# Side-chain substitutions in an antibody Fv against HU-B

The target is the bacterial DNA-binding protein HU-B: MNKTELIAAIAEQSGLTKAEATRALQAFECAVIDELAGGGEVALTGFGTFRAVKVEARNGRNPKTGETILLPAHTAPKFKAGKALKDAVNP

The starting binder is an antibody Fv: VH: QVQLVQSGAEVKKPGASVKVSCKAFGYTKRSYNDHWVRQAPGQGLEWVGWILPRNGNTNYAQKFQGRVTMTRDTSISTAYMELSRLRSDDTAVYYCARNDLPLLYLPIWGQGTMVTVSS VL: DIQMTQSPSSVSASVGDRVTIACRASESIDGDLNWYQQRPGKAPQLLIYAASVLHSGVPSRFSGSGSGTDFTLTINSLQPEDFATYYCQQMDEDTSTFGGGTKLEIK

The predicted pose of the binder on its target:
């Protein structure tokens, strides 16, 4: 299922037009991106939480040379699945 | 209201470079791309590339790879496009346009900057 | 690279007419096909995104349809302000390609 198909499913299920469902889904995406970029999170209780997680710098090994290399710190976007979603994929 | 205001018209000789600026006003989102699109006189629109000002990442159309450089100064809300080794067929109006990520359309356009390359 | 082919390159029509403009992609694309209107001496303006969604403030006489490789813009009951050049655009997260444009002229 791609984004276009998801929009059609949302429109069908909600009684919205395709145009309204498109605008709503895009607004959702923009809001999540903007919130995470600002250091916040988006929690959809029962479904899941979108968050930005800091990943600490650490030492790793160059697999070709065996030499220690620095893997720099960064921020990773993560989705923590809620109970409903976890249960749905494990009946 | 969101506005993109571009620098003034430029006249250049072949072999020179040009740097066009695009300053944003009234924009409050944190994640967006600035696109550059050009239009030769009497011709269609041609996509040049984008920059993501938040981190400086760029992507250029293959035709411009090696000749275009896009940069930004976030402290003054300004994006730049520099085109080098100019030739007469680079004569065009250059537009900047902006989209909020992850939208895949360009709702906000600058007024355009005419760049003329002539001997 | 994806090629976008518009047809016709120009069309003459009268106020009140229905006009359809076609845009074809060289390979199947997602529904992220956009339409822009450009009046002489002006920057392009977004009309339609996601193949069929009207941008804010765009009159309902404009409509878009299509999927895969074949897309259309339809203008019902042409108005004097609709005489302009129209561009389709394919856009993904990496690149973008415009069609060659269709000039709509008054008959």
């Amino acid at each position: 299922m791609n984004k276009t198909e998801l929009i059609a499913a949302i429109a069908e299920q909600s009684g919205l037009t395709k145009a309204e469902a498109t605008r709503a889904l895009q607004a959702f995406e923009c809001a999540v991106i903007d919130e995470l970029a600002g250091g916040g999170e988006v929690a959809l209780t029962g479904f899941g939480t979108f968050r930005a997680v800091k990943v600490e710098a650490r030492n790793g090994r160059n697999p070709k040379t065996g030499e220690t290399i620095l893997l720099p710190a960064h921020t990773a976007p993560k989705f923590k699945a809620g109970k409903a979603l976890k249960d749905a994929v494990n009946p | 209201q969101v506005q993109l205001v571009q620098s003034g018209a430029e006249v250049k000789k072949p072999g020179a470079s040009v740097k066009v600026s695009c300053k944003a006003f009234g924009y409050t989102k944190r994640s967006y791309n600035d696109h550059w699109v050009r239009q030769a006189p009497g011709q269609g629109l041609e996509w040049v590339g984008w920059i993501l000002p938040r981190n400086g990442n760029t992507n250029y159309a293959q035709k411009f790879q090696g000749r275009v450089t896009m940069t930004r100064d976030t402290s003054i809300s300004t994006a730049y496009m520099e085109l080098s080794r100019l030739r007469s067929d680079d004569t065009a109006v250059y537009y900047c346009a902006r989209n909020d990520l992850p939208l895949l359309y360009l709702p906000i356009w600058g007024q355009g900057t005419m760049v003329t390359v002539s001997s | 690279d994806i090629q976008m082919t518009q047809s016709p390159s120009s069309v003459s029509a009268s106020v009140g007419d229905r006009v359809t403009i076609a845009c074809r992609a060289s390979e199947s694309i997602d529904g992220d096909l956009n339409w822009y209107q450009q009046r002489p001496g002006k920057a392009p303006q977004l009309l339609i995104y996601a193949a069929s969604v009207l941008h804010s403030g765009v009159p309902s006489r404009f409509s878009g349809s299509g999927s895969g490789t074949d897309f259309t813009l339809t203008i019902n009951s042409l108005q004097p302000e609709d005489f302009a050049t129209y561009y389709c655009q394919q856009m993904d997260e990496d690149t973008s390609t415009f069609g060659g444009g269709t000039k709509l002229e008054i008959k």

The site is mostly helical. It runs from target Ala19 and Thr22 past Gln26 to a largely nonpolar patch of Cys30, Ile33 and Ala37, bordered by the acidic Glu29 and Asp34.

Binder residues are marked HC (heavy chain) or LC (light chain) and numbered sequentially along each chain. Each step compares one mutation with the reference, the best design so far. All structures are models, and the effects on binding are computed from them, not measured.

## Step 1. HC leucine 101 to lysine

HC Leu101, in CDR-H3, lightly touches target Cys30 and Ile33. With lysine there, predicted affinity falls sharply, and the variant has no reliable modelled pose. A likely cause is the cost of bringing a charged amine up to the nonpolar patch.

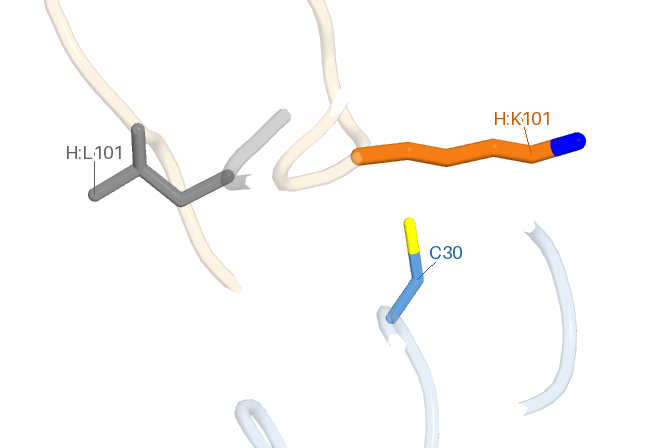
HC leucine 101 to lysine, overlaid on the reference pose near target Cys30, with the old side chain gray, the new one orange and the target blue. Throughout, dashed lines are the polar contacts of just the one model drawn; only those that persist from model to model count as bonds in the text.

## Step 2. HC proline 102 to tyrosine

HC Pro102 rests against target Glu29, Cys30 and Ile33. Tyrosine brings a large fall in predicted affinity, and the binder cannot be placed with confidence. Proline is compact and restrains the backbone, so a bulky aromatic replacement may both crowd the helix and alter the loop.

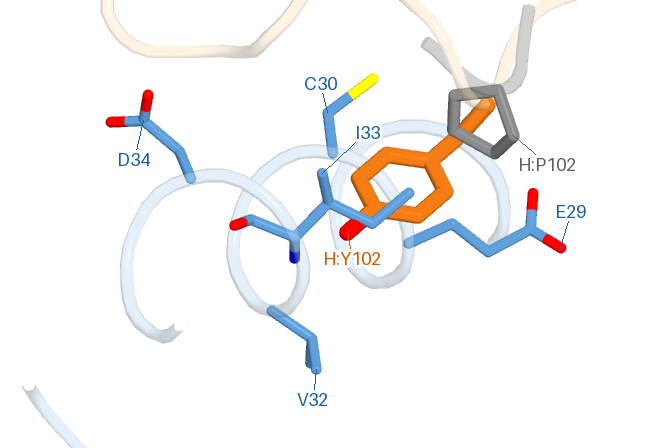
HC proline 102 to tyrosine, overlaid on the reference pose near target Glu29, Cys30, Ile33 and Asp34.

## Step 3. LC tyrosine 49 to threonine

The framework residue LC Tyr49 grazes target Thr22, Arg23 and Gln26. Predicted affinity is about the same with threonine, and the reference stands. Threonine makes no stable contact, while HC Lys29 now meets target Asp34. The ring appears to contribute little.

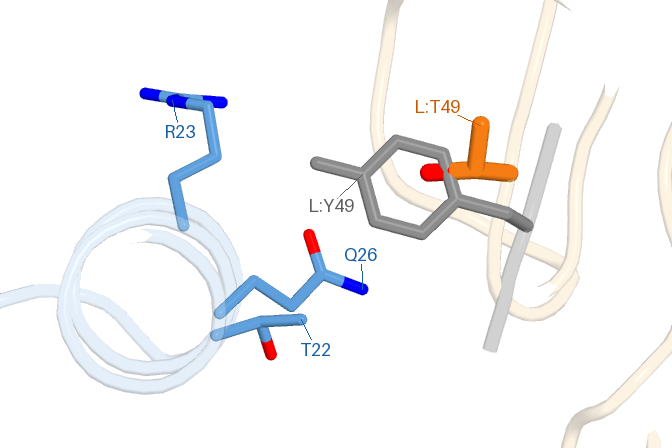
LC tyrosine 49 to threonine, with target Thr22, Arg23 and Gln26.

## Step 4. LC aspartate 30 to threonine

LC Asp30, in CDR-L1, just reaches target Asn2. The mutation leaves predicted affinity essentially level and is not kept. Threonine loses this marginal contact, apparently at little cost.

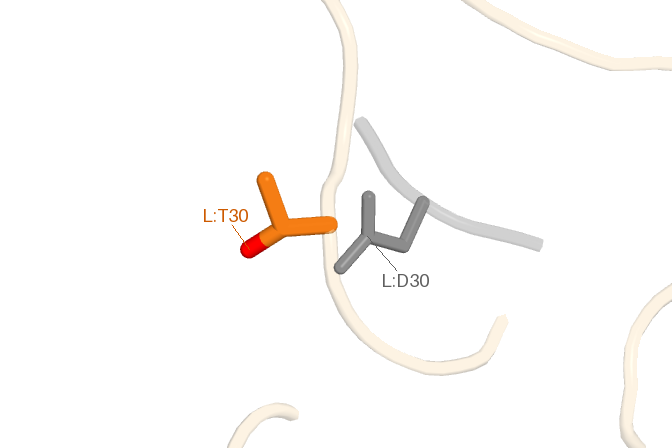
LC aspartate 30 to threonine, with the earlier binder overlaid on the new pose and no target residue near enough to show.

## Step 5. LC serine 52 to tyrosine

LC Ser52, in CDR-L2, has no consistent contact with the target. Predicted affinity rises with tyrosine, and this variant becomes the reference. The new residue lies against target Lys18 and Ala19 and hydrogen-bonds to Thr22, while LC Asp30 settles against target Asn2. The larger side chain probably helps by covering surface that serine cannot reach.

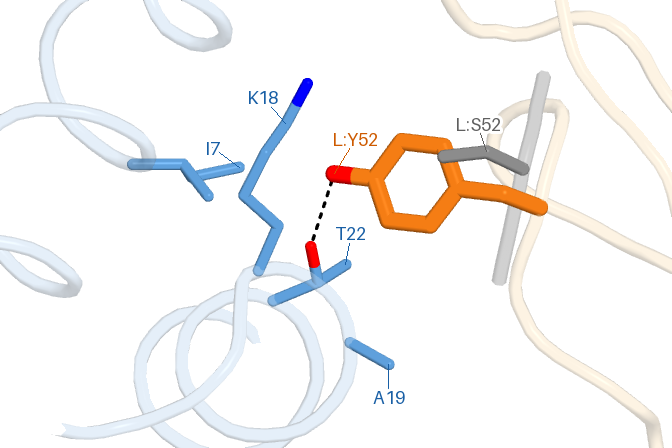
LC serine 52 to tyrosine, with target Ile7, Lys18, Ala19 and Thr22.

## Step 6. HC asparagine 57 to lysine

HC Asn57, in CDR-H2, makes no lasting target contact. Predicted affinity hardly moves, so asparagine stays. Lysine also finds no partner, which may explain why the added charge has so little effect.

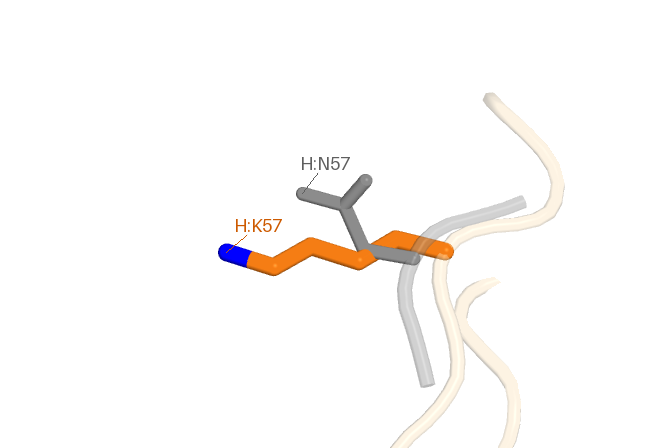
HC asparagine 57 to lysine, with no target residue near enough to show.

## Step 7. HC aspartate 100 to arginine

HC Asp100, in CDR-H3, has no stable partner on the target. Arginine raises predicted affinity and is carried forward. It lies against target Cys30 and forms a salt bridge with Asp34, while HC Arg30 gives up both of those interactions. Replacing a negative charge near an acidic target residue with a long, positive side chain plausibly outweighs that loss.

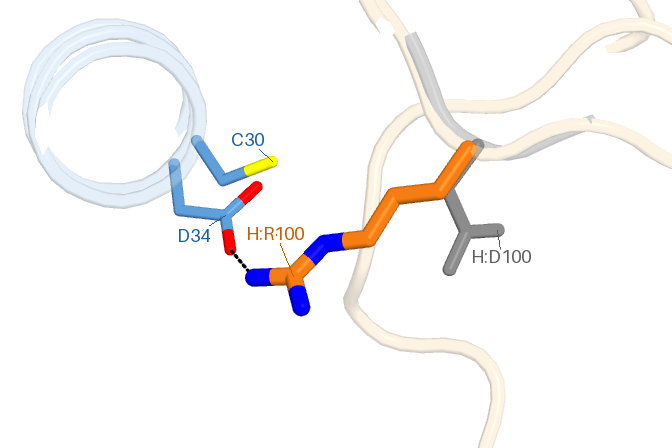
HC aspartate 100 to arginine, with target Cys30 and Asp34.

## Step 8. HC leucine 103 to valine

HC Leu103 sits against target Gln26 and Cys30. Predicted affinity falls with valine, so leucine is retained. Valine only brushes the two residues, although HC Arg30 regains its salt bridge to target Asp34. Both side chains are hydrophobic, so the difference probably lies in leucine's longer reach.

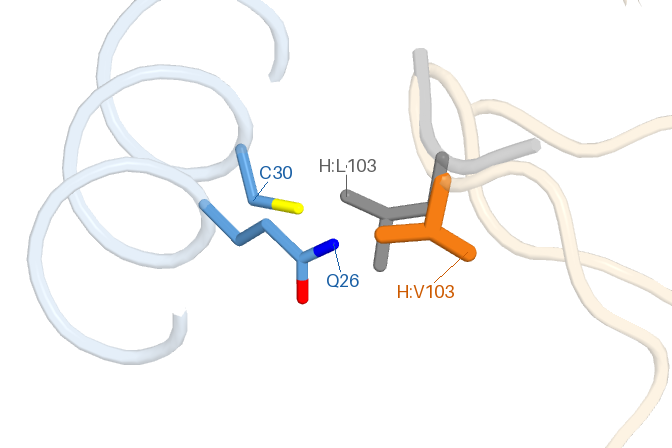
HC leucine 103 to valine, with target Gln26 and Cys30.

## Step 9. HC arginine 100 to leucine

HC Arg100 contacts target Cys30 and pairs with Asp34. When leucine replaces it, predicted affinity falls steeply, and the reference keeps arginine. Leucine holds neither contact, suggesting that this position needs length and positive charge more than hydrophobic bulk.

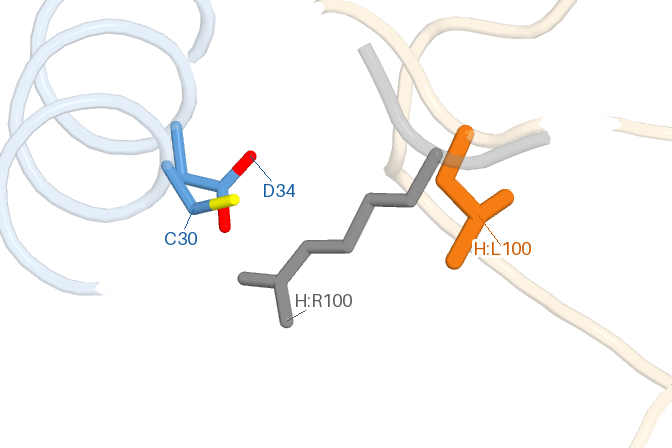
HC arginine 100 to leucine, with target Cys30 and Asp34.

## Step 10. HC serine 31 to valine

HC Ser31, in CDR-H1, skims target Ile33, Asp34 and Ala37. The mutation brings a rise in predicted affinity and joins the reference. Valine fits against target Ile33 and makes a backbone hydrogen bond to Asp34, while LC Asp30 loses a hydrogen bond to target Asn2. A small hydrophobic side chain likely suits the neighbouring isoleucine better than a hydroxyl does.

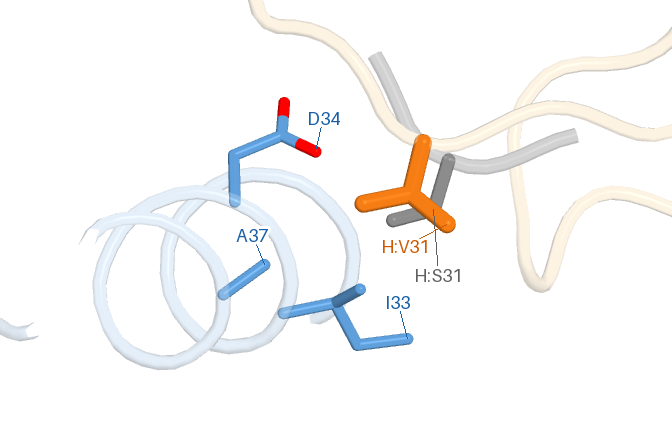
HC serine 31 to valine, with target Ile33, Asp34 and Ala37.

## Step 11. LC tyrosine 49 to phenylalanine

LC Tyr49 now lightly touches target Arg23 and Gln26, and phenylalanine removes only its hydroxyl. Predicted affinity holds steady, leaving the reference unchanged. The same faint contacts persist, so the hydroxyl seems dispensable.

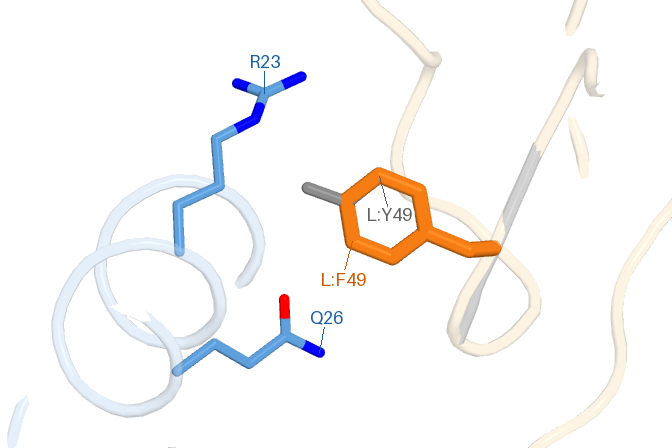
LC tyrosine 49 to phenylalanine, with target Arg23 and Gln26.

## Step 12. LC valine 53 to phenylalanine

LC Val53, in CDR-L2, rests on target Ala19 and Thr22. Predicted affinity falls far below that of the reference, and valine stays. The pose shifts, phenylalanine keeps only the contact with target Thr22, and LC Tyr52 loses its contact with target Lys18 and its hydrogen bond to Thr22. The ring is probably too large for the space valine fills.

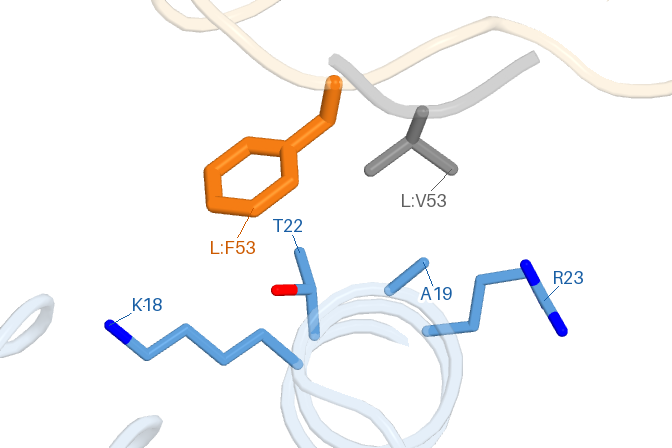
LC valine 53 to phenylalanine, with target Lys18, Ala19, Thr22 and Arg23.

## Step 13. LC tyrosine 52 to leucine

LC Tyr52 covers target Lys18 and Ala19 and hydrogen-bonds to Thr22. Leucine gives much the same predicted affinity, and tyrosine remains in the reference. Only the contact with target Ala19 survives. This suggests that the advantage over serine comes mainly from nonpolar contact there, with little owed to the hydrogen bond.

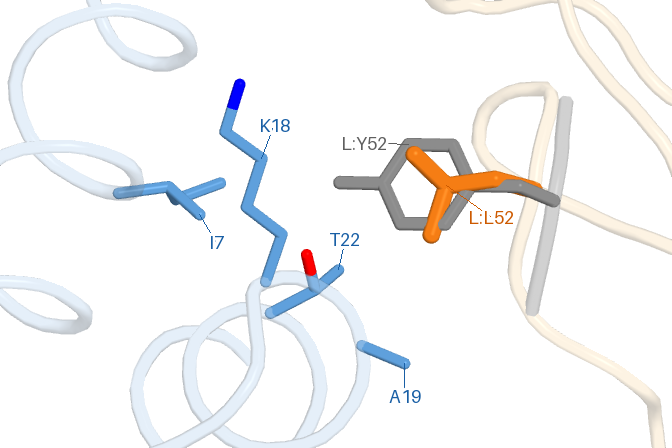
LC tyrosine 52 to leucine, with target Ile7, Lys18, Ala19 and Thr22.

## Step 14. LC tyrosine 49 to asparagine

LC Tyr49 still makes glancing contact with target Arg23 and Gln26. With asparagine, predicted affinity rises, giving a new reference. The new residue hydrogen-bonds to target Gln26. Neither threonine nor the aromatic residues make that bond, so a well-placed amide is the likely source of the gain.

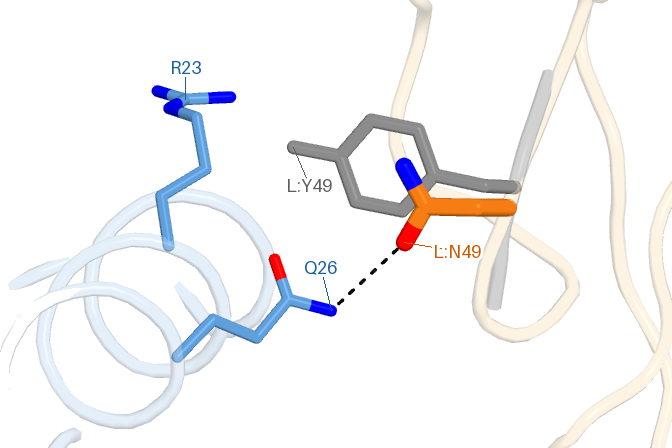
LC tyrosine 49 to asparagine, with target Arg23 and Gln26.

## Step 15. HC tyrosine 105 to threonine

HC Tyr105, in CDR-H3, hydrogen-bonds to target Gln26 in the starting design but only grazes it in the reference. Threonine lowers predicted affinity and is set aside. It has no stable target contact, though losing so light a touch does not fully explain the fall.

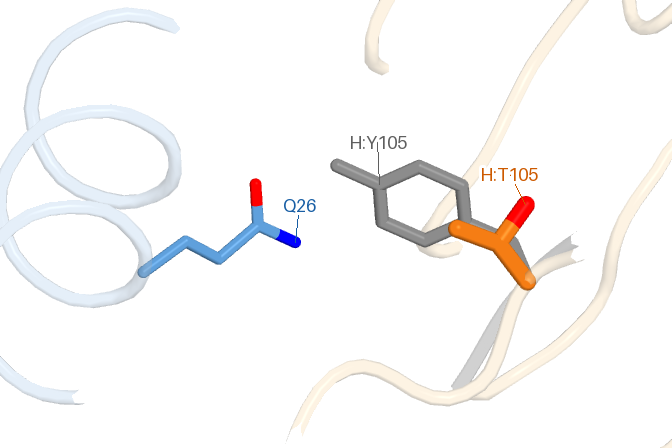
HC tyrosine 105 to threonine, with target Gln26.

## The resulting design

The best design of the series is: VH: QVQLVQSGAEVKKPGASVKVSCKAFGYTKRVYNDHWVRQAPGQGLEWVGWILPRNGNTNYAQKFQGRVTMTRDTSISTAYMELSRLRSDDTAVYYCARNRLPLLYLPIWGQGTMVTVSS VL: DIQMTQSPSSVSASVGDRVTIACRASESIDGDLNWYQQRPGKAPQLLINAAYVLHSGVPSRFSGSGSGTDFTLTINSLQPEDFATYYCQQMDEDTSTFGGGTKLEIK

It carries HC Val31, HC Arg100, LC Asn49 and LC Tyr52. Its predicted affinity is far above that of the start, and its interface is modelled with moderate confidence.

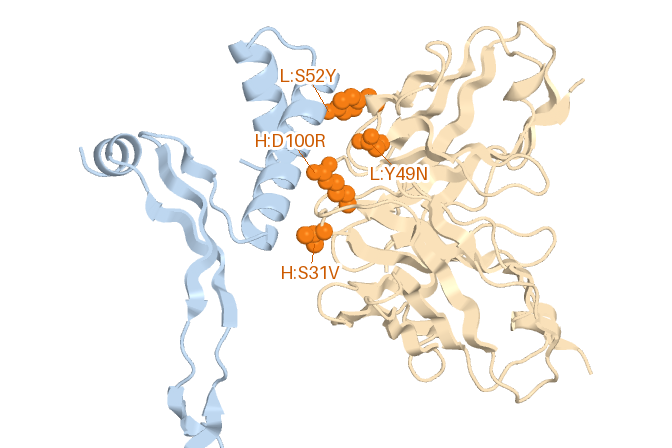
The final complex, with the target pale blue, the binder pale orange and the side chains that differ from the start as orange spheres.

## What the target asks of a binder

Around target Cys30 and Ile33, the predictions favor closely fitted nonpolar side chains: valine at HC 31, leucines at HC 101 and 103, and proline at HC 102. They also favor a long, positive residue at HC 100 to pair with target Asp34. HC Arg30 and HC Arg54 contact target Asp34 and Ala37 respectively, but neither is varied here.

Near target Gln26, the preferred residues are a hydrogen-bonding asparagine at LC 49 and tyrosine at HC 105. At target Ala19, the models favor tyrosine or leucine at LC 52 beside a compact valine at LC 53. LC 30 and HC 57 each tolerate the one replacement tried.

The predictions argue against lysine at HC 101, aromatic bulk at HC 102 or LC 53, aspartate or leucine at HC 100, and shorter side chains at HC 103 or 105.